Researcher: The target is a bacterial DUF4031 domain-containing protein.

Target sequence: MVYVDNMKAPYRRMLMCHMAADTVEELHEMADHIGIQRKWFQNKPRFPHYDICQTKKALAIGAGAIAITQKELVTFFRRNI

Starting minibinder: GLSEAELREILEIQAEGLPEDADFYRRLLAGTLSAAEFEAMAEEDFREAEDEDELEMVVDFFRDLREIARRLGLPAARGESRVIERELRRLLA

Predicted structure:
């Protein structure tokens, strides 16, 4: 399962959020599908993720990603540590 | 696929969350941002990119934004985008 959170972090003309998944494989498959390159992968052991803008978030949801809150995402990754 | 309502919501969310860019997003939605103005904004942002990786991200962003505008039939996406195409060709070369 792929998740996108509700963070709204300004970056240039973009509003960024996190995209994470149950597995890194699923995460990378979604990134490929929505057109995010591997170089943007934040390979953090406790929080592997991509930072994505609202347009990419919408594409991810259209492809089956689940919208969750930042709190839900933080809780998820704390359990996986 | 996303519906027209969902596409409009993407632009509205950014107008609300980005006060310094709200005029850009609102004019884009309202159809008062011309294709020439859209191109000028893209070109300015491309010049402000700090490196090739950031440039690639910003070019990709404007490509997505233009596609949303095209699907909504908005003036900003009329014609061809010479600035976006030029940068995509450079980045893929």
């Amino acid at each position: 399962m792929v998740y996108v959170d509700n963070m709204k972090a300004p970056y240039r003309r973009m509003l960024m959020c996190h995209m994470a998944a149950d597995t890194v494989e699923e995460l990378h498959e979604m990134a490929d599908h929505i057109g995010i390159q591997r170089k943007w992968f934040q390979n953090k052991p406790r929080f592997p993720h991509y930072d994505i803008c609202q347009t990419k978030k919408a594409l991810a949801i259209g492809a089956g990603a689940i919208a969750i809150t930042q709190k839900e995402l933080v809780t998820f990754f704390r359990r996986n540590i | 696929g996303l519906s027209e309502a969902e596409l409009r919501e993407i632009l509205e969310i950014q107008a609300e969350g980005l006060p310094e860019d709200a005029d850009f997003y609102r004019r884009l939605l309202a159809g008062t941002l011309s294709a020439a103005e859209f191109e000028a904004m893209a070109e300015e942002d491309f010049r402000e990119a700090e490196d090739e990786d950031e440039l690639e991200m910003v070019v990709d962003f404007f490509r997505d934004l233009r596609e949303i505008a095209r699907r909504l039939g908005l003036p900003a996406a009329r014609g061809e985008s010479r600035v976006i195409e030029r940068e995509l060709r450079r980045l893929l070369a």

Modeller: All structures and outcomes here are computed predictions, untested by experiment.

Researcher: The first trial is I13F+E56W+M57V+F62Y. Binder I13 touches target Q54, E56 bonds to target Q37 and K39, M57 rests on target Y11, M14 and W40, and F62 grazes target R13. With only these differences, would binding remain the same?

Modeller: No, it is predicted to decrease. F13 adds target K8 and L15, V57 keeps its partners, and Y62 hydrogen-bonds to target R13. W56 trades a hydrogen bond and salt bridge for packing, which may suit its polar neighbours less.

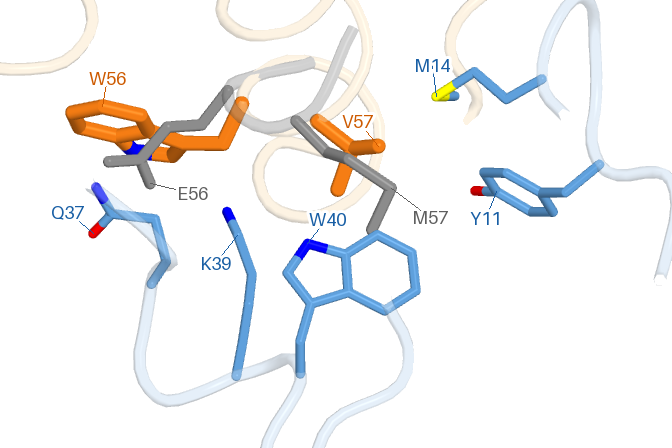
M57V and E56W beside target Y11, Q37, K39 and W40, with old side chains gray, new ones orange and target residues blue. Each close-up shows one of several predicted models, with close polar atoms joined by dashes; the text goes by what most predictions agree on, which may be fewer bonds.

Researcher: Binder I10 contacts target Q54, T55 and A58, and G17 skims target P10 and L15. L18 covers target P10, R13, M14 and L15, sharing R13 and M14 with binder F61. Does I10T+G17L+L18W+F61Y gain affinity?

Modeller: No, predicted affinity falls sharply. No reliable bound arrangement emerges, so contacts cannot explain the loss.

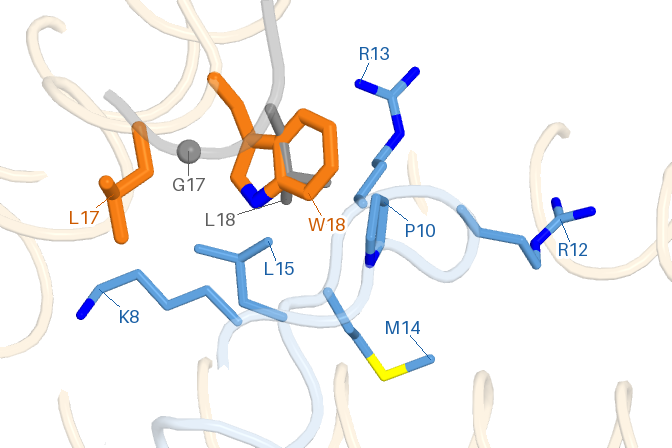
L18W and G17L near target P10, R13, M14 and L15.

Researcher: Binder L2 touches target A58, and Y25 hydrogen-bonds to the target's R13 backbone. Does L2Y+Y25H hurt binding?

Modeller: Yes, it hurts predicted binding. Both interactions survive, and Y2 adds a hydrogen bond to the target's A58 backbone, leaving the cause unclear.

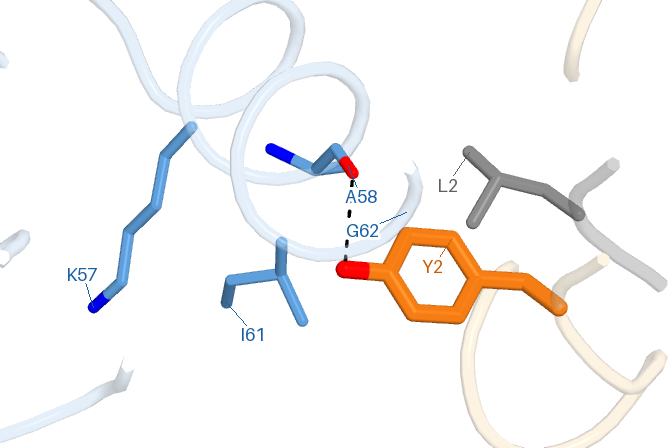
L2Y near target K57, A58 and I61.

Researcher: Binder E50 has no lasting target contact, while F61 lies against target R13 and M14. Does E50N+F61L bind more tightly than the best design so far?

Modeller: No, about as tightly in the prediction, so it is not kept. L61 retains both partners, suggesting that an aliphatic side chain can stand in for the ring.

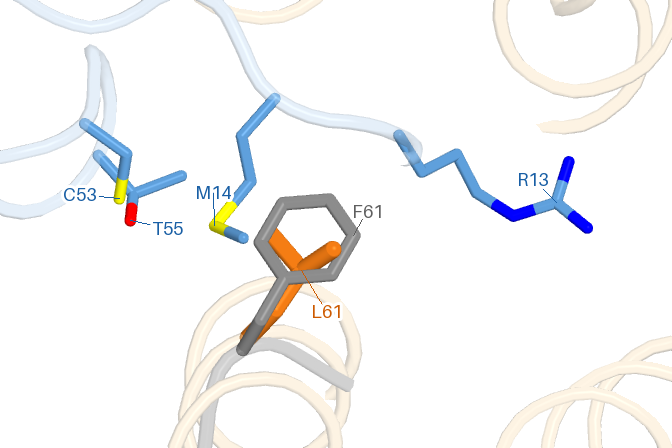
F61L beside target R13 and M14.

Researcher: Binder L2 touches target A58, G17 skims target P10 and L15, and F24 meets target R13. E54 packs against target Y11 and R12, with a hydrogen bond and salt bridge respectively. Is L2M+G17N+F24L+E54P better, worse or a tie?

Modeller: Worse, by prediction. M2 keeps its contact and N17 reaches target K8 and L15, but L24 and P54 only graze target R13 and R12 respectively. Proline removes the polar bonds and may also disturb the fourth helix.

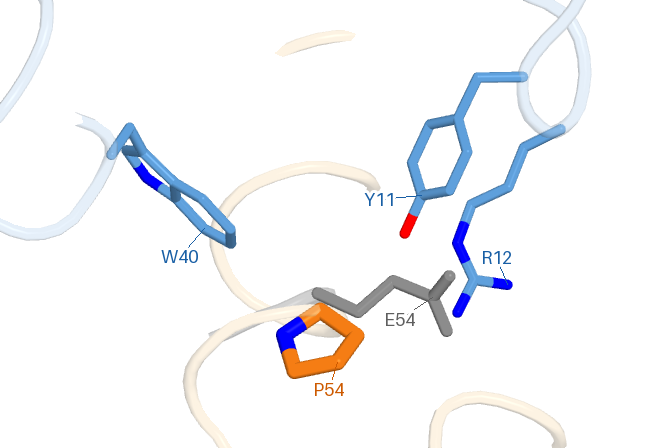
E54P near target Y11, R12 and W40.

Researcher: Next is Q14L+Y25Q+M41Q+E54F. Binder Q14 touches target Q54, Y25 bonds to target R13, M41 brushes that arginine, and E54 holds target Y11 and R12. Would these changes alone leave binding the same?

Modeller: No, predicted binding drops steeply, with no dependable complex to inspect. Removing polar anchors at binder positions 25 and 54 together is a possible cause.

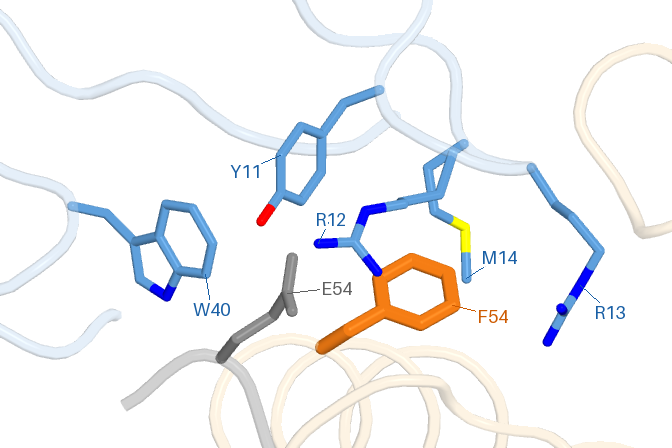
E54F near target Y11, R12 and R13.

Researcher: Binder Q14 rests against target Q54, and E44 has no steady partner on the target. Is Q14N+E44R a gain in affinity?

Modeller: Yes, predicted affinity improves greatly, making this the best design so far. N14 still touches target Q54, while R44 sits near target R13, where like charges should repel. Binder R63 is no longer close to target K56, perhaps easing another repulsion, but the contacts do not explain so large a gain.

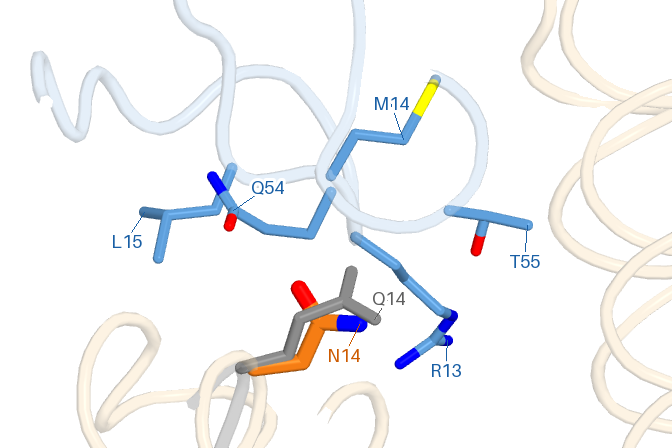
Q14N near target L15, Q54 and T55.

Researcher: Binder N14 touches target Q54, and F61 meets target R13 and M14. D53 contacts target K39 and W40, and D64 target T55 and K56, each salt-bridging its lysine. Does N14L+D53W+F61M+D64L hurt binding?

Modeller: Yes, predicted binding suffers badly. L14 adds target M14 and L15, W53 lies on target Y11 and W40, and M61 and L64 keep their neighbours. Extra hydrophobic contact apparently cannot repay losing both salt bridges.

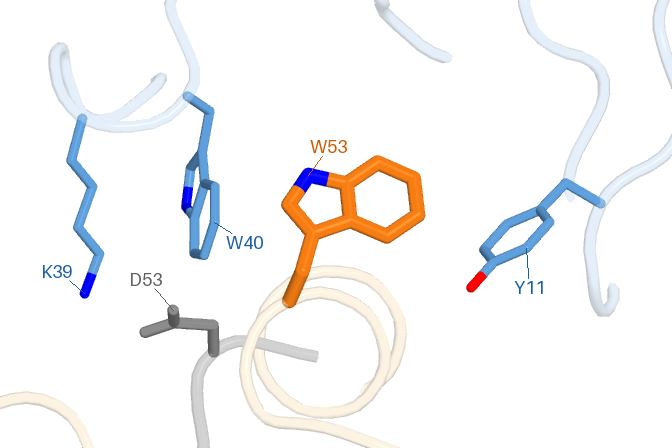
D53W beside target Y11, K39 and W40.

Researcher: Binder G17 skims target P10 and L15, D21 salt-bridges target R13, F24 leans on that arginine, and D53 engages target K39 and W40. Does G17Q+D21N+F24L+D53E bind more tightly?

Modeller: No, it is modelled to bind far less tightly. Q17 reaches target K8 and L15, but L24 scarcely meets target R13. N21 and E53 have hydrogen bonds in place of salt bridges, so weaker charge pairing may be responsible, even though position 53 stays acidic.

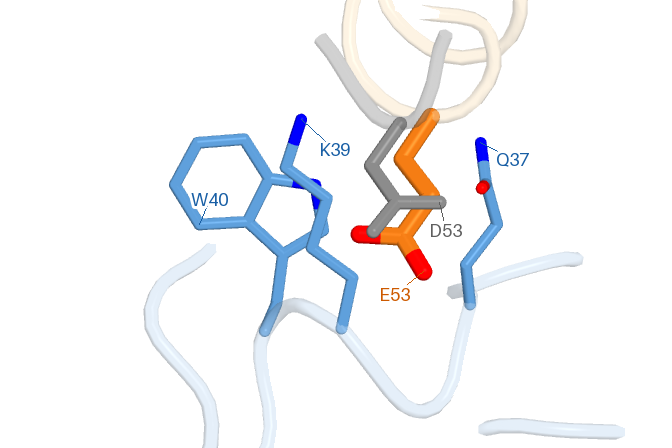
D53E near target Q37, K39 and W40.

Researcher: Binder L7, A35 and E52 lack steady target contacts, and F62 grazes target R13. How would you tag L7M+A35N+E52M+F62W: better, worse or tie?

Modeller: Better in the prediction, and all four carry forward. W62 still only grazes target R13 and the others gain no partners, so the benefit may be indirect.

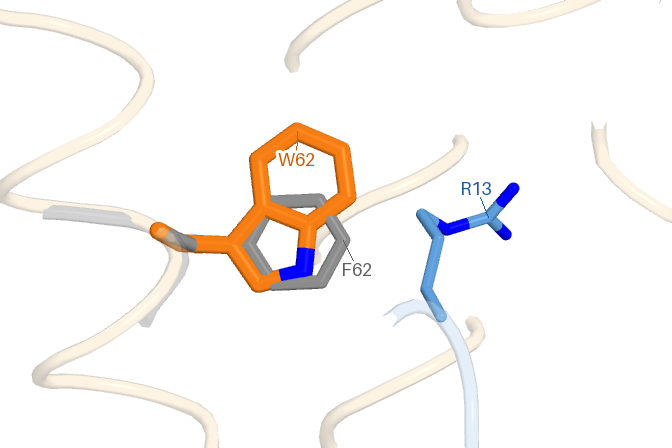
F62W beside target R13.

Researcher: Binder I10 now touches target T55 and A58, D21 pairs with target R13, E54 bonds to target Y11 and R12, and L29 has no stable target contact. Would I10R+D21N+L29K+E54G alone leave binding unchanged?

Modeller: No, expected binding decreases greatly. R10 approaches the positive target K57, N21 swaps its salt bridge for a hydrogen bond, and neither K29 nor G54 holds the target. Repulsion, lost charge pairs and glycine's flexibility in a helix could all contribute.

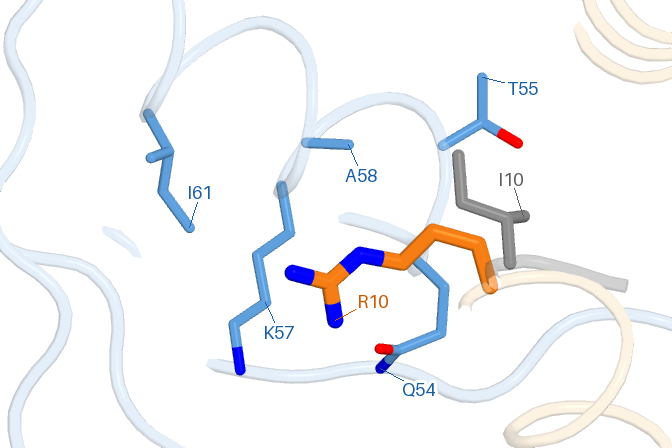
I10R near target Q54, K57 and A58.

Researcher: Binder D53 engages target K39 and W40, and E54 bonds to target Y11 and R12. Does D53W+E54V raise affinity?

Modeller: No, predicted affinity is about unchanged, and neither is kept. W53 packs against both old partners and hydrogen-bonds to the target's K39 backbone, while V54 rests on target R12. These contacts, plus a new salt bridge from binder E48 to target R13, may offset the lost charge pairs.

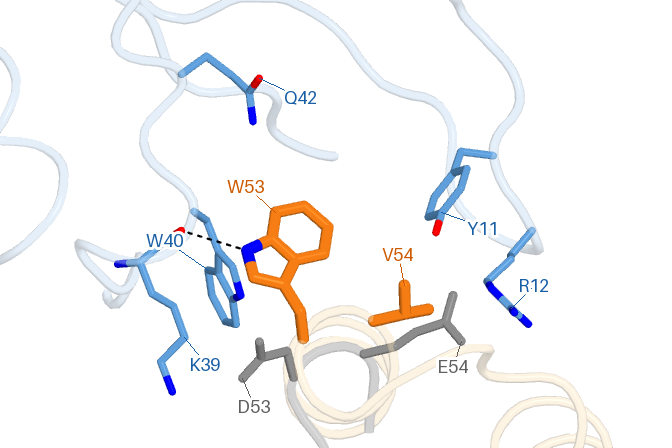
D53W+E54V beside target Y11, R12, K39 and W40.

Researcher: Binder V58 brushes target M14, while E9, E87 and L92 have no lasting target contacts. Does E9R+V58L+E87A+L92A hurt binding?

Modeller: No, it helps predicted binding and becomes the best design so far. Of the new residues, only L58 contacts the target, at R12. Its longer side chain may reach the arginine's hydrocarbon stem, though its contribution is not isolated. Binder I10 also regains target Q54.

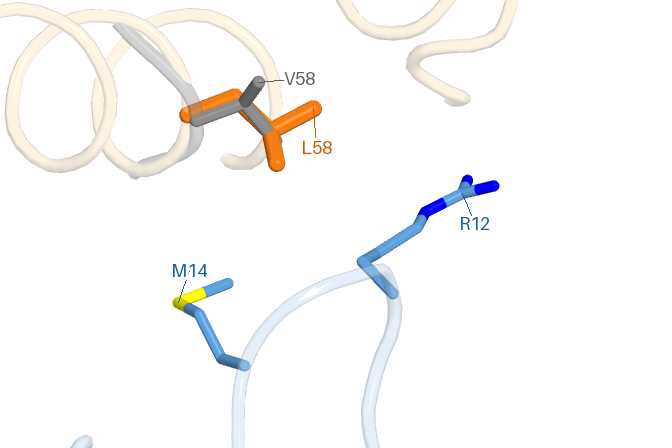
V58L near target R12 and M14.

Researcher: Binder loop residue L18 covers target P10, R13, M14 and L15, while P19, A87 and A92 lack steady target partners. Does L18N+P19E+A87E+A92L bind more tightly?

Modeller: No, less tightly, as modelled. N18 retains only target L15, and the others gain nothing. Polar asparagine probably suits this largely hydrophobic patch poorly, although the two reversions may also matter.

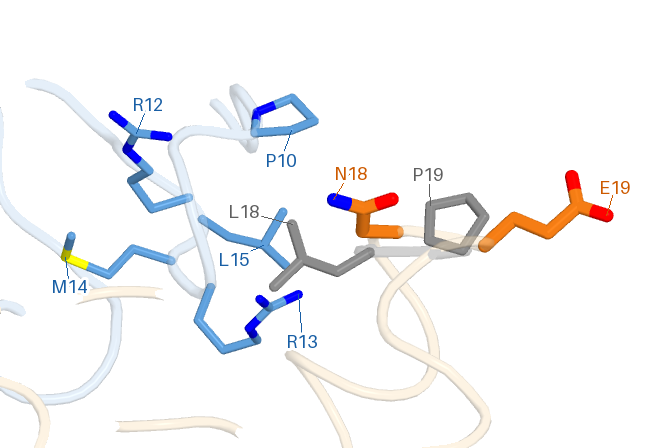
L18N and P19E near target P10, R13, M14 and L15.

Researcher: Binder Y25 bonds to the target's R13 backbone, and E54 to target Y11 and R12. Is Y25R+E54A better, worse or a tie?

Modeller: Far worse, by prediction. R25 loses hold of the target, A54 merely brushes target Y11, and binder L18 loses target P10 and M14. Removing both anchors may loosen the neighbouring packing.

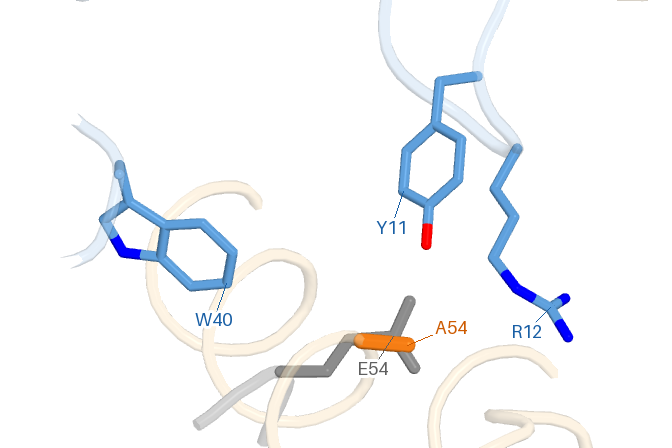
E54A near target Y11, R12 and W40.

Researcher: Binder L2 touches target A58 and L59, I13 meets target Q54, and D45 and E54 salt-bridge target R13 and R12 respectively. If L2I+I13E+D45T+E54A were the only difference, would binding stay the same?

Modeller: No, computed binding falls sharply. I2 keeps its partners and E13 shifts to target K8, but T45 hardly reaches target R13 and A54 disengages. Binder E48 and E50 form new salt bridges to those arginines, apparently without making up the loss.

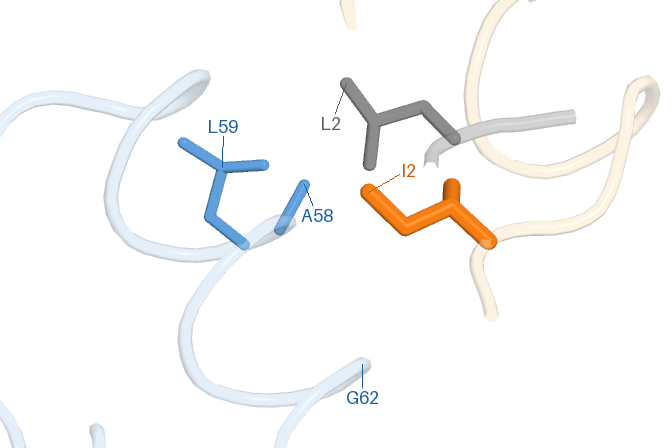
L2I beside target A58 and L59.

Researcher: Binder I13 touches target Q54, while D64 touches target T55 and salt-bridges K56. Does I13L+D64E improve affinity?

Modeller: No, predicted affinity is essentially unchanged, so neither is adopted. L13 only skims target L15 and Q54. E64 preserves the packing and salt bridge, suggesting that either acid fits here.

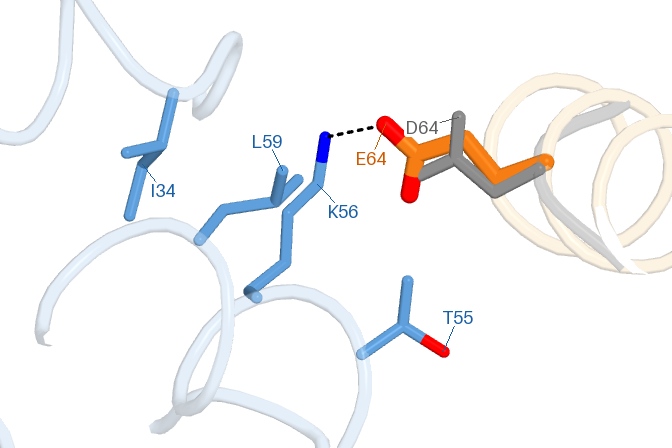
D64E near target T55 and K56.

Researcher: Which design is best overall?

Modeller: It combines Q14N+E44R, L7M+A35N+E52M+F62W and E9R+V58L+E87A+L92A. It has a confidently modelled interface and is predicted to bind far better than the start.

Its sequence is: GLSEAEMRRILEINAEGLPEDADFYRRLLAGTLSNAEFEAMAERDFREAEDMDELEMLVDFWRDLREIARRLGLPAARGESRVIERALRRLAA

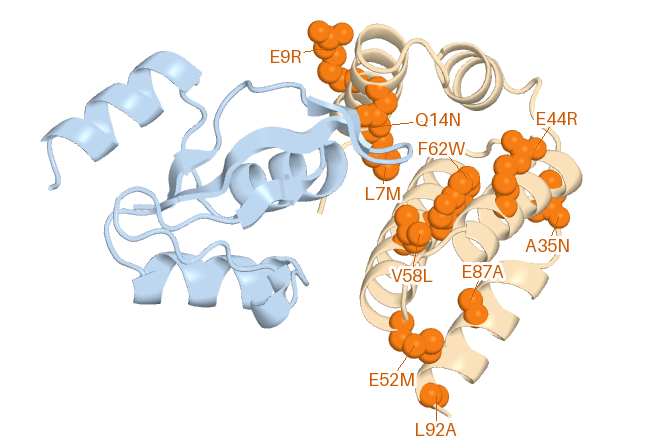
The final complex, with the target pale blue, the binder pale orange and side chains that differ from the start as orange spheres.

Researcher: What does this target want from a binder?

Modeller: The predictions favor acids facing its positive residues: binder D21 and D45 at target R13, E54 at target R12, D53 and E56 at target K39, and D60 and either acid at position 64 at target K56. They also favor keeping binder Y25 on the target's R13 backbone.

Hydrophobic side chains supply the packing: binder L18 on the patch around target M14 and L15, I10 on the helix bearing target A58, M57 on target Y11 and W40, L58 on target R12, and phenylalanine or leucine at position 61 on target R13 and M14. Binder N14 and R44 are favored as a pair, for unclear reasons.

The predictions discourage a polar residue at binder position 18, a positive charge near target K57, and removing acids without compensating contacts. At binder position 54, proline, glycine, alanine and phenylalanine appear only in losing designs, whereas valine is tolerated alongside W53. Every trial combines mutations, so each single-position preference remains an inference.